Ranking nanobody variants against the toxin YoeB

The starting design was a 120-residue nanobody modelled against the toxin YoeB from the Microgenomates group. Every effect on binding described here, like every structure, was computed rather than measured.

Target sequence: MEILPLSEKVKNKIEKQGLRRKFDKQTKLLINNLKHPGLNIELLEPREYGIYSFRIDIKHRALFVFRPDKQAVEILAITLHYR

Starting nanobody: EVQLLESGGGEVQPGGSLRLSCAASGFTFSLAVMSWYRQAPGKQREWVSEIVLNILTNYAESVKGRFTISRDNAKNTLYLQMSSLRAEDTAVYYCAKRERLSGGRVKFHWGQGTLVTVKP

The predicted pose of the binder on its target:
């Protein structure tokens, strides 16, 4: 399992929020162990769209989807945990 | 071609149990995110549960603790173990696979459904 190339929008958000190192740590965990407790993976509403999140830090989460056709995950956005 | 075929539906008394199966073909089953939906008479189809790989499971609040989703990748089969069935669980149950298309679009692949009836 791998992570698809990040969009420019996602890359820019990671840089603007200073999240590079934490994001890289968490994506390594995601690829290696989906059940790792540090990820805190959640399925978002509406649940039928299959959009998940994982924790980056106490304030930020990454939104993602599984792409089984590419044996990968796709990062959609970076968002605030308490929105 | 994605093919999904549900089975295991039937009539059951309140408090009873059923196990639904969904035979899958036409895609790499072990990598797919698989889900169950249901549609009661006169209602919109609703999400019930999903399983990602053999690792992550999620449930609608109305079925948590009563339903268990699982999969057997060697048999390309998805399961829903239903326990403590109630009248409100009466519905046609559908196996589903979500396919993401270019441009952010989503296509669902559905089975024909299997009817579960919980009688008074």
């Amino acid at each position: 399992m791998e992570i698809l190339p990040l969009s420019e929008k996602v890359k820019n958000k990671i840089e603007k929020q200073g999240l590079r190192r934490k994001f890289d740590k968490q994506t390594k965990l995601l690829i290696n162990n989906l059940k790792h407790p540090g990820l805190n993976i959640e399925l978002l509403e509406p649940r039928e769209y299959g959009i998940y999140s994982f924790r980056i830090d106490i304030k930020h989460r990454a939104l993602f989807v599984f792409r089984p056709d590419k044996q990968a995950v796709e990062i959609l956005a970076i968002t605030l945990h308490y929105r | 071609e994605v093919q999904l075929l549900e089975s295991g539906g039937g009539e059951v008394q309140p408090g009873g149990s059923l196990r639904l199966s969904c035979a899958a073909s036409g895609f790499t089953f072990s990598l797919a995110v698989m889900s169950w939906y249901r549609q009661a008479p006169g209602k919109q189809r609703e999400w019930v549960s999903e399983i990602v790989l053999n690792i992550l499971t999620n449930y609608a609040e109305s079925v948590k603790g009563r339903f268990t989703i699982s999969r057997d990748n060697a048999k390309n089969t998805l399961y829903l173990q239903m326990s403590s069935l109630r009248a409100e669980d009466t519905a046609v149950y559908y196996c589903a696979k979500r396919e993401r298309l270019s441009g952010g679009r989503v296509k669902f692949h559905w089975g024909q459904g299997t009817l579960v009836t919980v009688k008074p």

Residues are numbered sequentially along each chain, not by an antibody scheme. The nanobody sat across target strands, loops and a helical stretch. In CDR2, E50 hydrogen-bonded to target Y52, V52 and L56 lay against target F66, I55 met target L34 and K35, and N58 touched target L43. In CDR3, R98 and R100 hydrogen-bonded to the target backbone between E48 and G50, while F108 rested on target E48. CDR1 placed L31 against target Q71. From the framework, Y37 reached target E48, and W47 covered target L43 and R47. Each mutant was made from, and compared with, the best design so far, called the parent sequence.

R98F replaced the CDR3 arginine that hydrogen-bonded to the backbone of target E48. The predicted verdict was reduced binding, and the parent sequence was kept. No reliable pose emerged, but a phenylalanine side chain cannot donate a hydrogen bond, which may explain the loss.

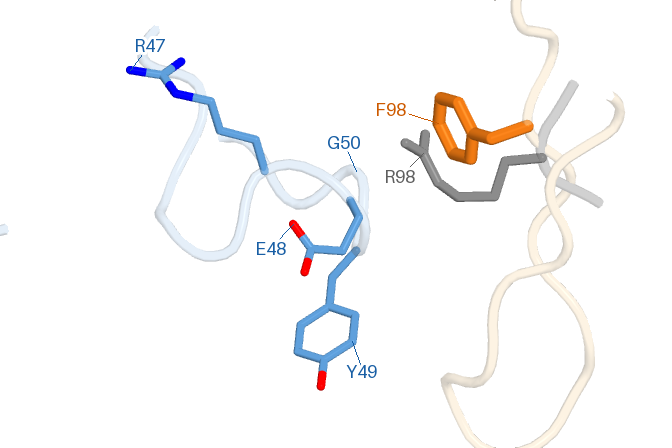
R98F beside target R47, E48, Y49 and G50, with the old side chain gray, the new one orange and target residues blue. In every panel, a dashed line is a polar contact in that particular model; the description keeps to bonds found in a majority of the models.

A32I enlarged a CDR1 alanine that only grazed target P68. The mutant was expected to bind less avidly than the parent sequence and was set aside. Its placement was uncertain; perhaps a side chain that branches so near the backbone fitted poorly here.

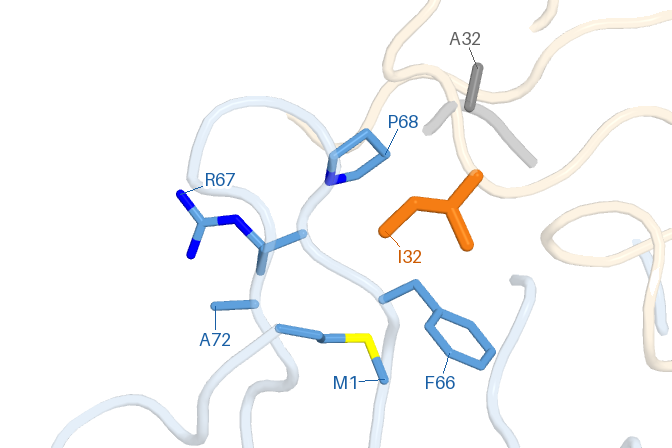
A32I near target F66, R67 and P68.

L56R put arginine in place of the CDR2 leucine lying against target F66. In silico, it sharply lowered affinity and was dropped. The complex could not be modelled with confidence, possibly because a charged group had entered a hydrophobic contact.

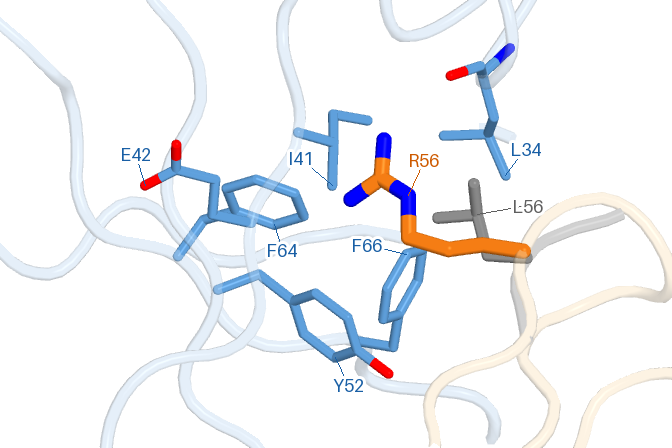
L56R laid onto the earlier design's pose, near target L34, I41, Y52 and F66.

A32Y put an aromatic ring where alanine had brushed target P68. The computed verdict was improved binding, and this mutant became the parent sequence. Y32 now packed against target P68, and binder L56 gained contact with target K35. Aromatic rings pair well with proline, so a flat ring may have suited a spot that isoleucine did not.

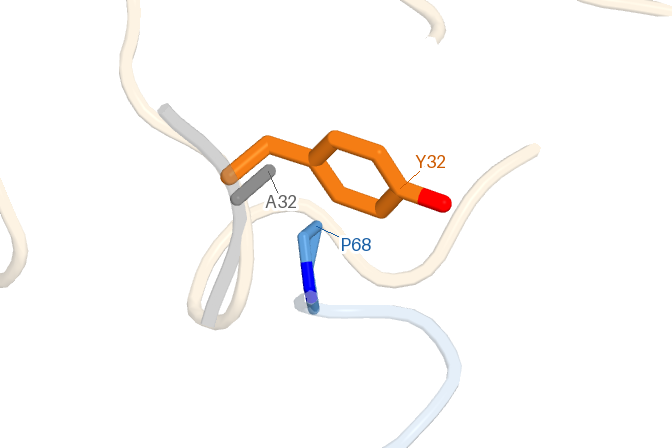
A32Y beside target P68.

V33R changed a CDR1 valine in marginal contact with target Y52 and F66. The mutant was predicted to bind far less avidly than the parent sequence and was discarded. There was no dependable pose to inspect, but the two target rings probably left little room for a long, charged side chain.

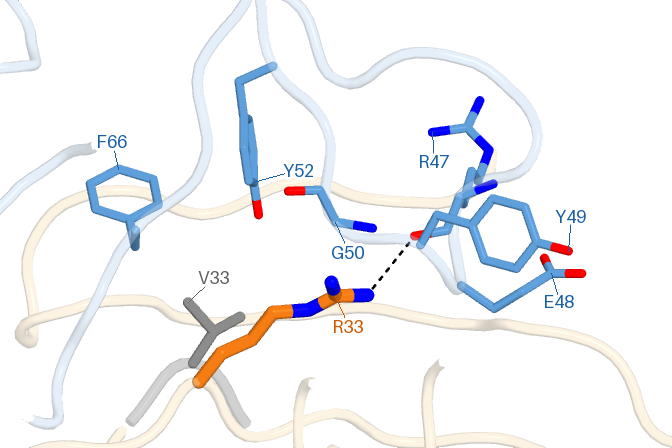
V33R near target Y49, G50, Y52 and F66.

I55V shortened a CDR2 isoleucine that touched target L34 and K35 and hydrogen-bonded to the latter through its own backbone. In silico, the change raised affinity, and it was carried forward. V55 still packed against target K35, but nothing new formed, so the contacts did not explain the gain.

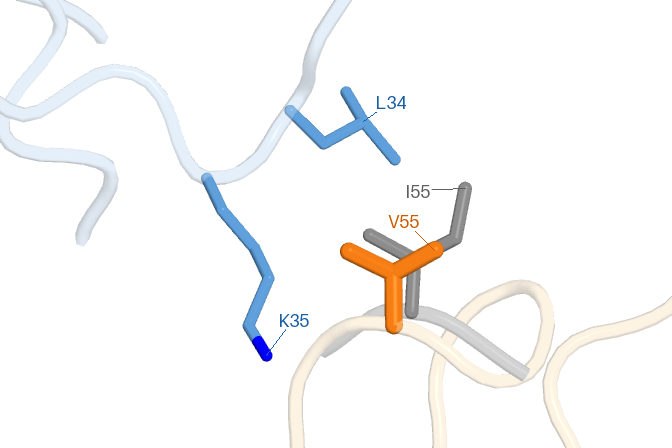
I55V beside target L34 and K35.

V52A trimmed a CDR2 valine that now rested on target Y52 and F66. The predicted verdict was essentially unchanged binding, so the parent sequence stayed. A52 retained the contact with target F66, while binder L56 picked up target Y52, perhaps making up for the smaller side chain.

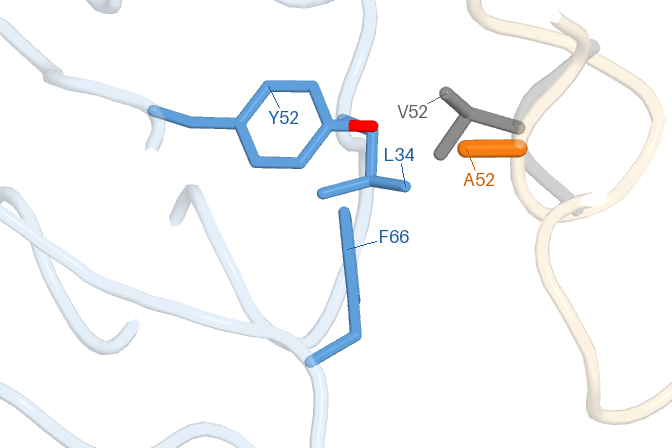
V52A near target L34, Y52 and F66.

E50D removed one methylene from the CDR2 glutamate that leaned on target L43 and Y52 and hydrogen-bonded to that tyrosine. The mutant was expected to bind far less avidly than the parent sequence and was not kept. It had no trustworthy pose. Since the charge was preserved, the likely problem was reach, with aspartate too short to make the same bond.

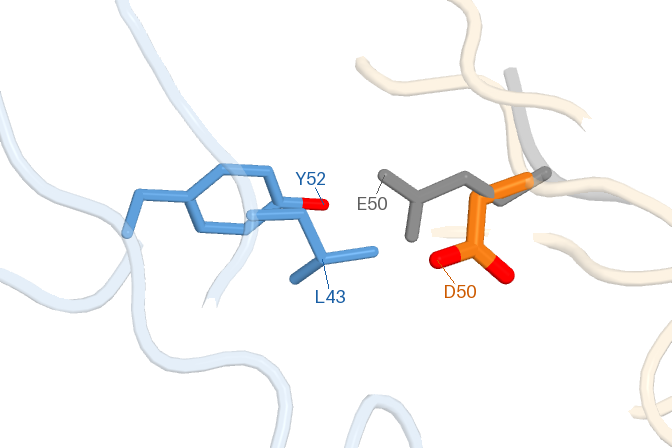
E50D beside target L43 and Y52.

Y32Q/E50Y replaced both the tyrosine on target P68 and the glutamate against target L43 and Y52. In silico, the pair greatly lowered affinity, and the parent sequence remained. The binding arrangement was unresolved. Losing the glutamate was a plausible cause, although the two changes could not be separated.

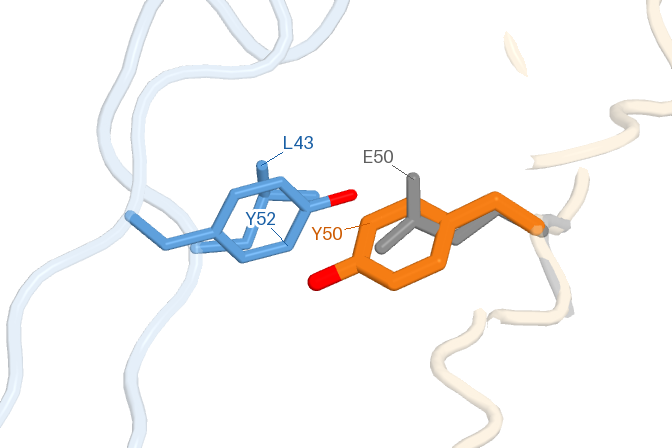
E50Y with the variant laid onto the earlier design's pose, beside target L43 and Y52.

L31F/Y32R altered neighboring CDR1 residues that touched target Q71 and P68, respectively. The computed verdict was greatly reduced binding, and neither change was kept. With no credible pose, it was unclear whether the bulkier ring, the added charge or both were responsible.

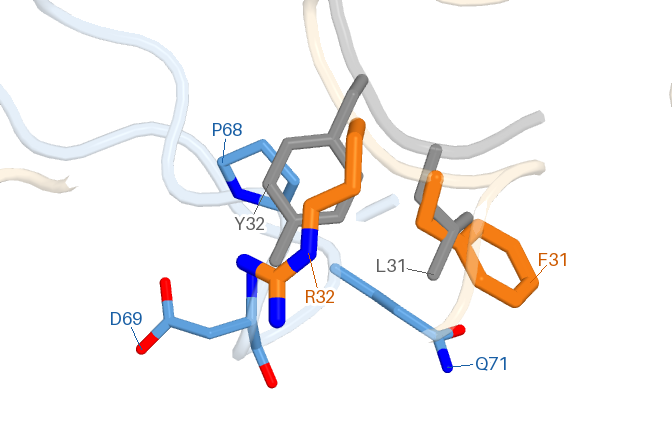
L31F/Y32R near target P68, D69 and Q71.

L53E/G104I changed a CDR2 leucine lying on target L34 and F66, and a CDR3 glycine with no consistent target contact. The mutant was predicted to bind more avidly and became the parent sequence. I104 packed against target I51, while E53 kept only target L34. Binder L56 gained packing with target Y52, as did R100 with target R67, whereas E50 lost its packing with target Y52. The hydrophobic pairing of two isoleucines may have helped, but neither change was tested alone.

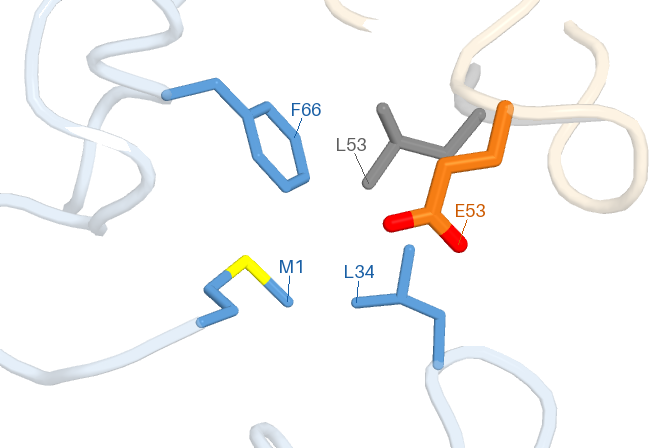
L53E near target M1, L34 and F66.

L56R was made again in this new background, where the leucine touched target I41 and Y52. In silico, it lowered affinity, and leucine stayed. R56 lay along target L34 and I41 and hydrogen-bonded to the latter's backbone, while binder E50 regained packing with target Y52. Those gains apparently did not repay the loss of a nonpolar side chain beside the target's aromatic rings.

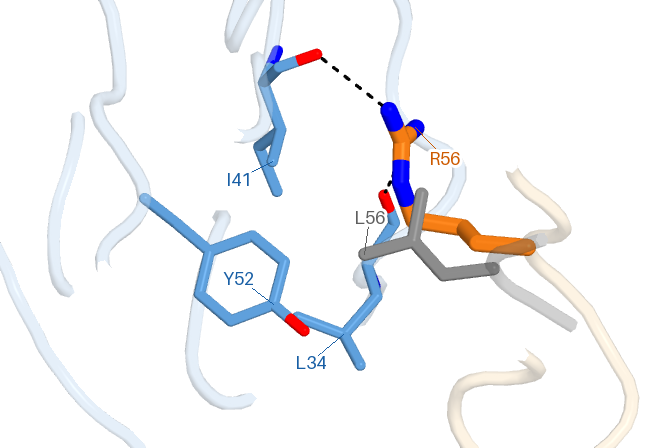
L56R beside target L34, I41 and Y52.

Y32A/V52A cut back the tyrosine on target P68 and the valine on target Y52 and F66. The predicted verdict was roughly unchanged binding, leaving the parent sequence in place. A32 made no lasting contact, A52 kept target F66, and V55 lost target L34. Binder E53 and L56 both gained target F66, and R98 hydrogen-bonded to the backbone of target R47, which may have compensated.

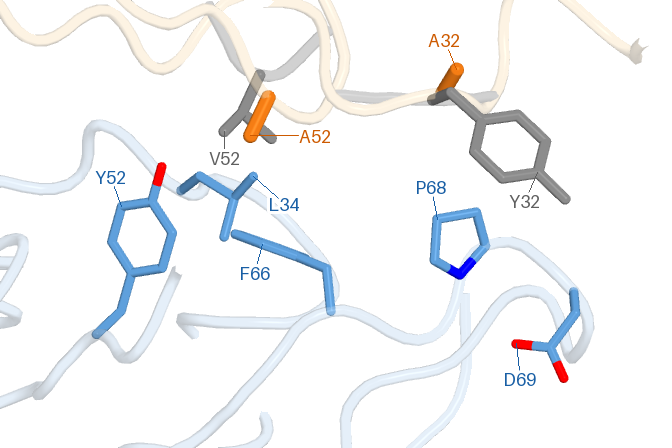
Y32A/V52A near target Y52, F66 and P68.

V52A alone again shortened the valine touching target Y52 and F66. The mutant was expected to bind much as the parent sequence did and was not adopted. A52 stayed on target F66, joined by binder E53 and L56, suggesting once more that neighbors could fill in.

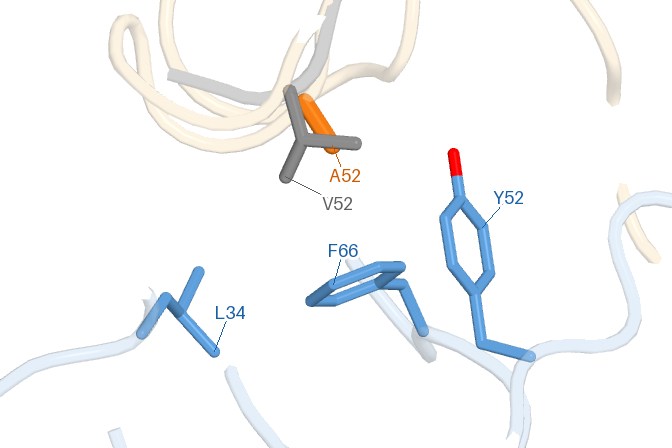
V52A with target L34, Y52 and F66.

R100L replaced the CDR3 arginine that hydrogen-bonded to the backbone of target Y49 and G50 and lay against target V65 and R67. In silico, it lowered affinity, so arginine was retained. Leucine preserved the packing but not the hydrogen bonds, the likely source of the loss. Elsewhere, binder V33 lost target F66 and L56 lost target Y52. New contacts, from binder E50 and R98 to target Y52 and from the binder's L101 backbone to target R67, seemed insufficient.

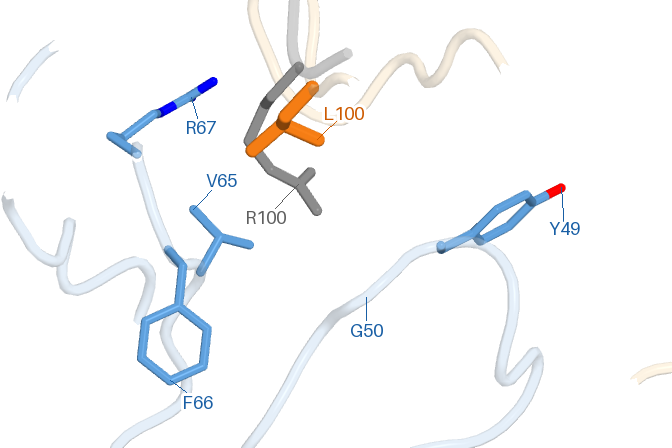
R100L near target Y49, G50, V65 and R67.

Y32A alone removed the ring resting on target P68. The computed verdict was about the same binding, and the parent sequence stood. A32 only skimmed the proline, and V33 lost target F66, but L56 gained that contact and N58 hydrogen-bonded to target Y52. The tyrosine's earlier advantage therefore seemed to depend on the surrounding sequence.

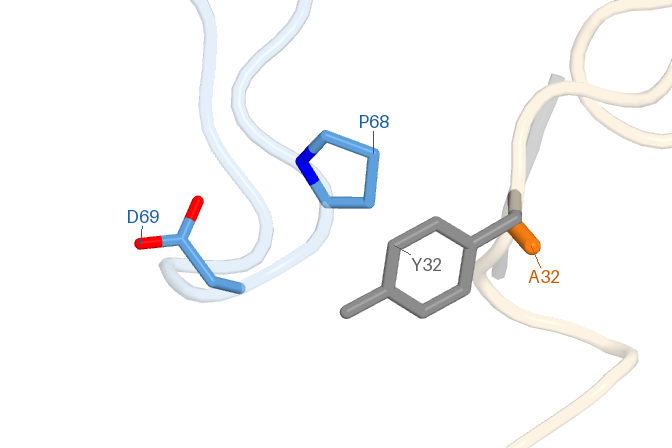
Y32A beside target P68 and D69.

Y32H/E50Y exchanged the tyrosine on target P68 and the glutamate that touched target L43 and hydrogen-bonded to target Y52. The mutant was predicted to bind far less avidly than the parent sequence and was rejected. It could not be placed reliably. Because position 32 had tolerated alanine, E50Y was the likelier cause, though it was never isolated.

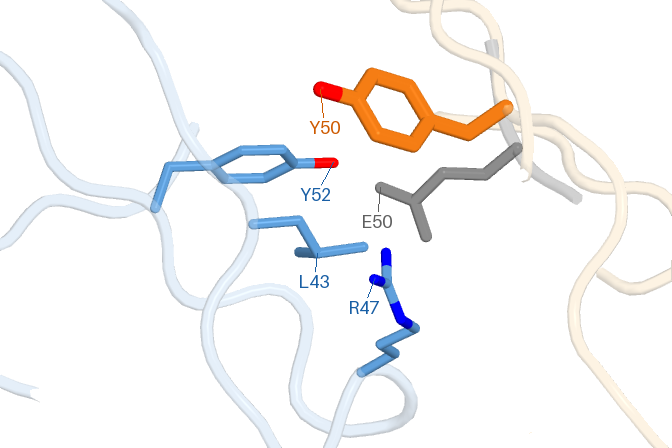
E50Y near target L43, R47 and Y52.

The best design overall carried A32Y/L53E/I55V/G104I. Its predicted binding was far better than that of the starting design, and its interface was modelled with confidence.

Final nanobody: EVQLLESGGGEVQPGGSLRLSCAASGFTFSLYVMSWYRQAPGKQREWVSEIVENVLTNYAESVKGRFTISRDNAKNTLYLQMSSLRAEDTAVYYCAKRERLSGIRVKFHWGQGTLVTVKP

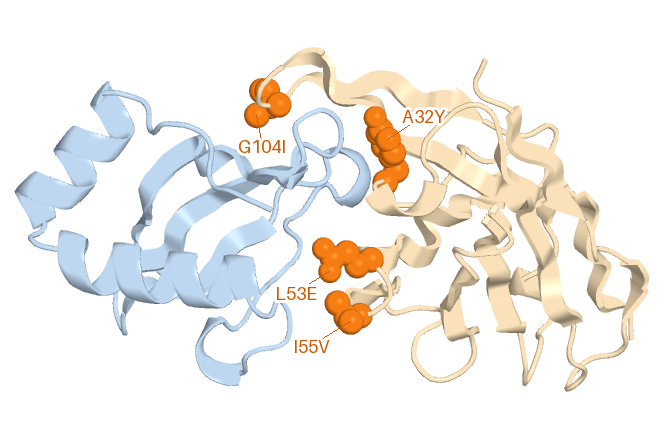
The final complex, with the target pale blue, the binder pale orange and side chains that differ from the start as orange spheres.

The predictions favored a binder that combined nonpolar cover around target Y52 and F66 with well-placed hydrogen bonds. On the binder, that meant glutamate at 50 to reach target Y52, leucine at 56 against target I41 and Y52, and a compact valine at 33 on target F66. In CDR3, arginine was preferred at 100, where it bonded to the target backbone, and at 98, although that residue's original bond was not part of the final interface. Valine was favored over isoleucine at 55, and E53 with I104 was favored as a pair.

Binder positions 32 and 52 were more forgiving: the final background accepted tyrosine or alanine at the first and valine or alanine at the second. The predictions argued against arginine at 33 or 56, isoleucine at 32, the L31F/Y32R pair, shortening or otherwise replacing E50, and trading R98 or R100 for a hydrophobic side chain.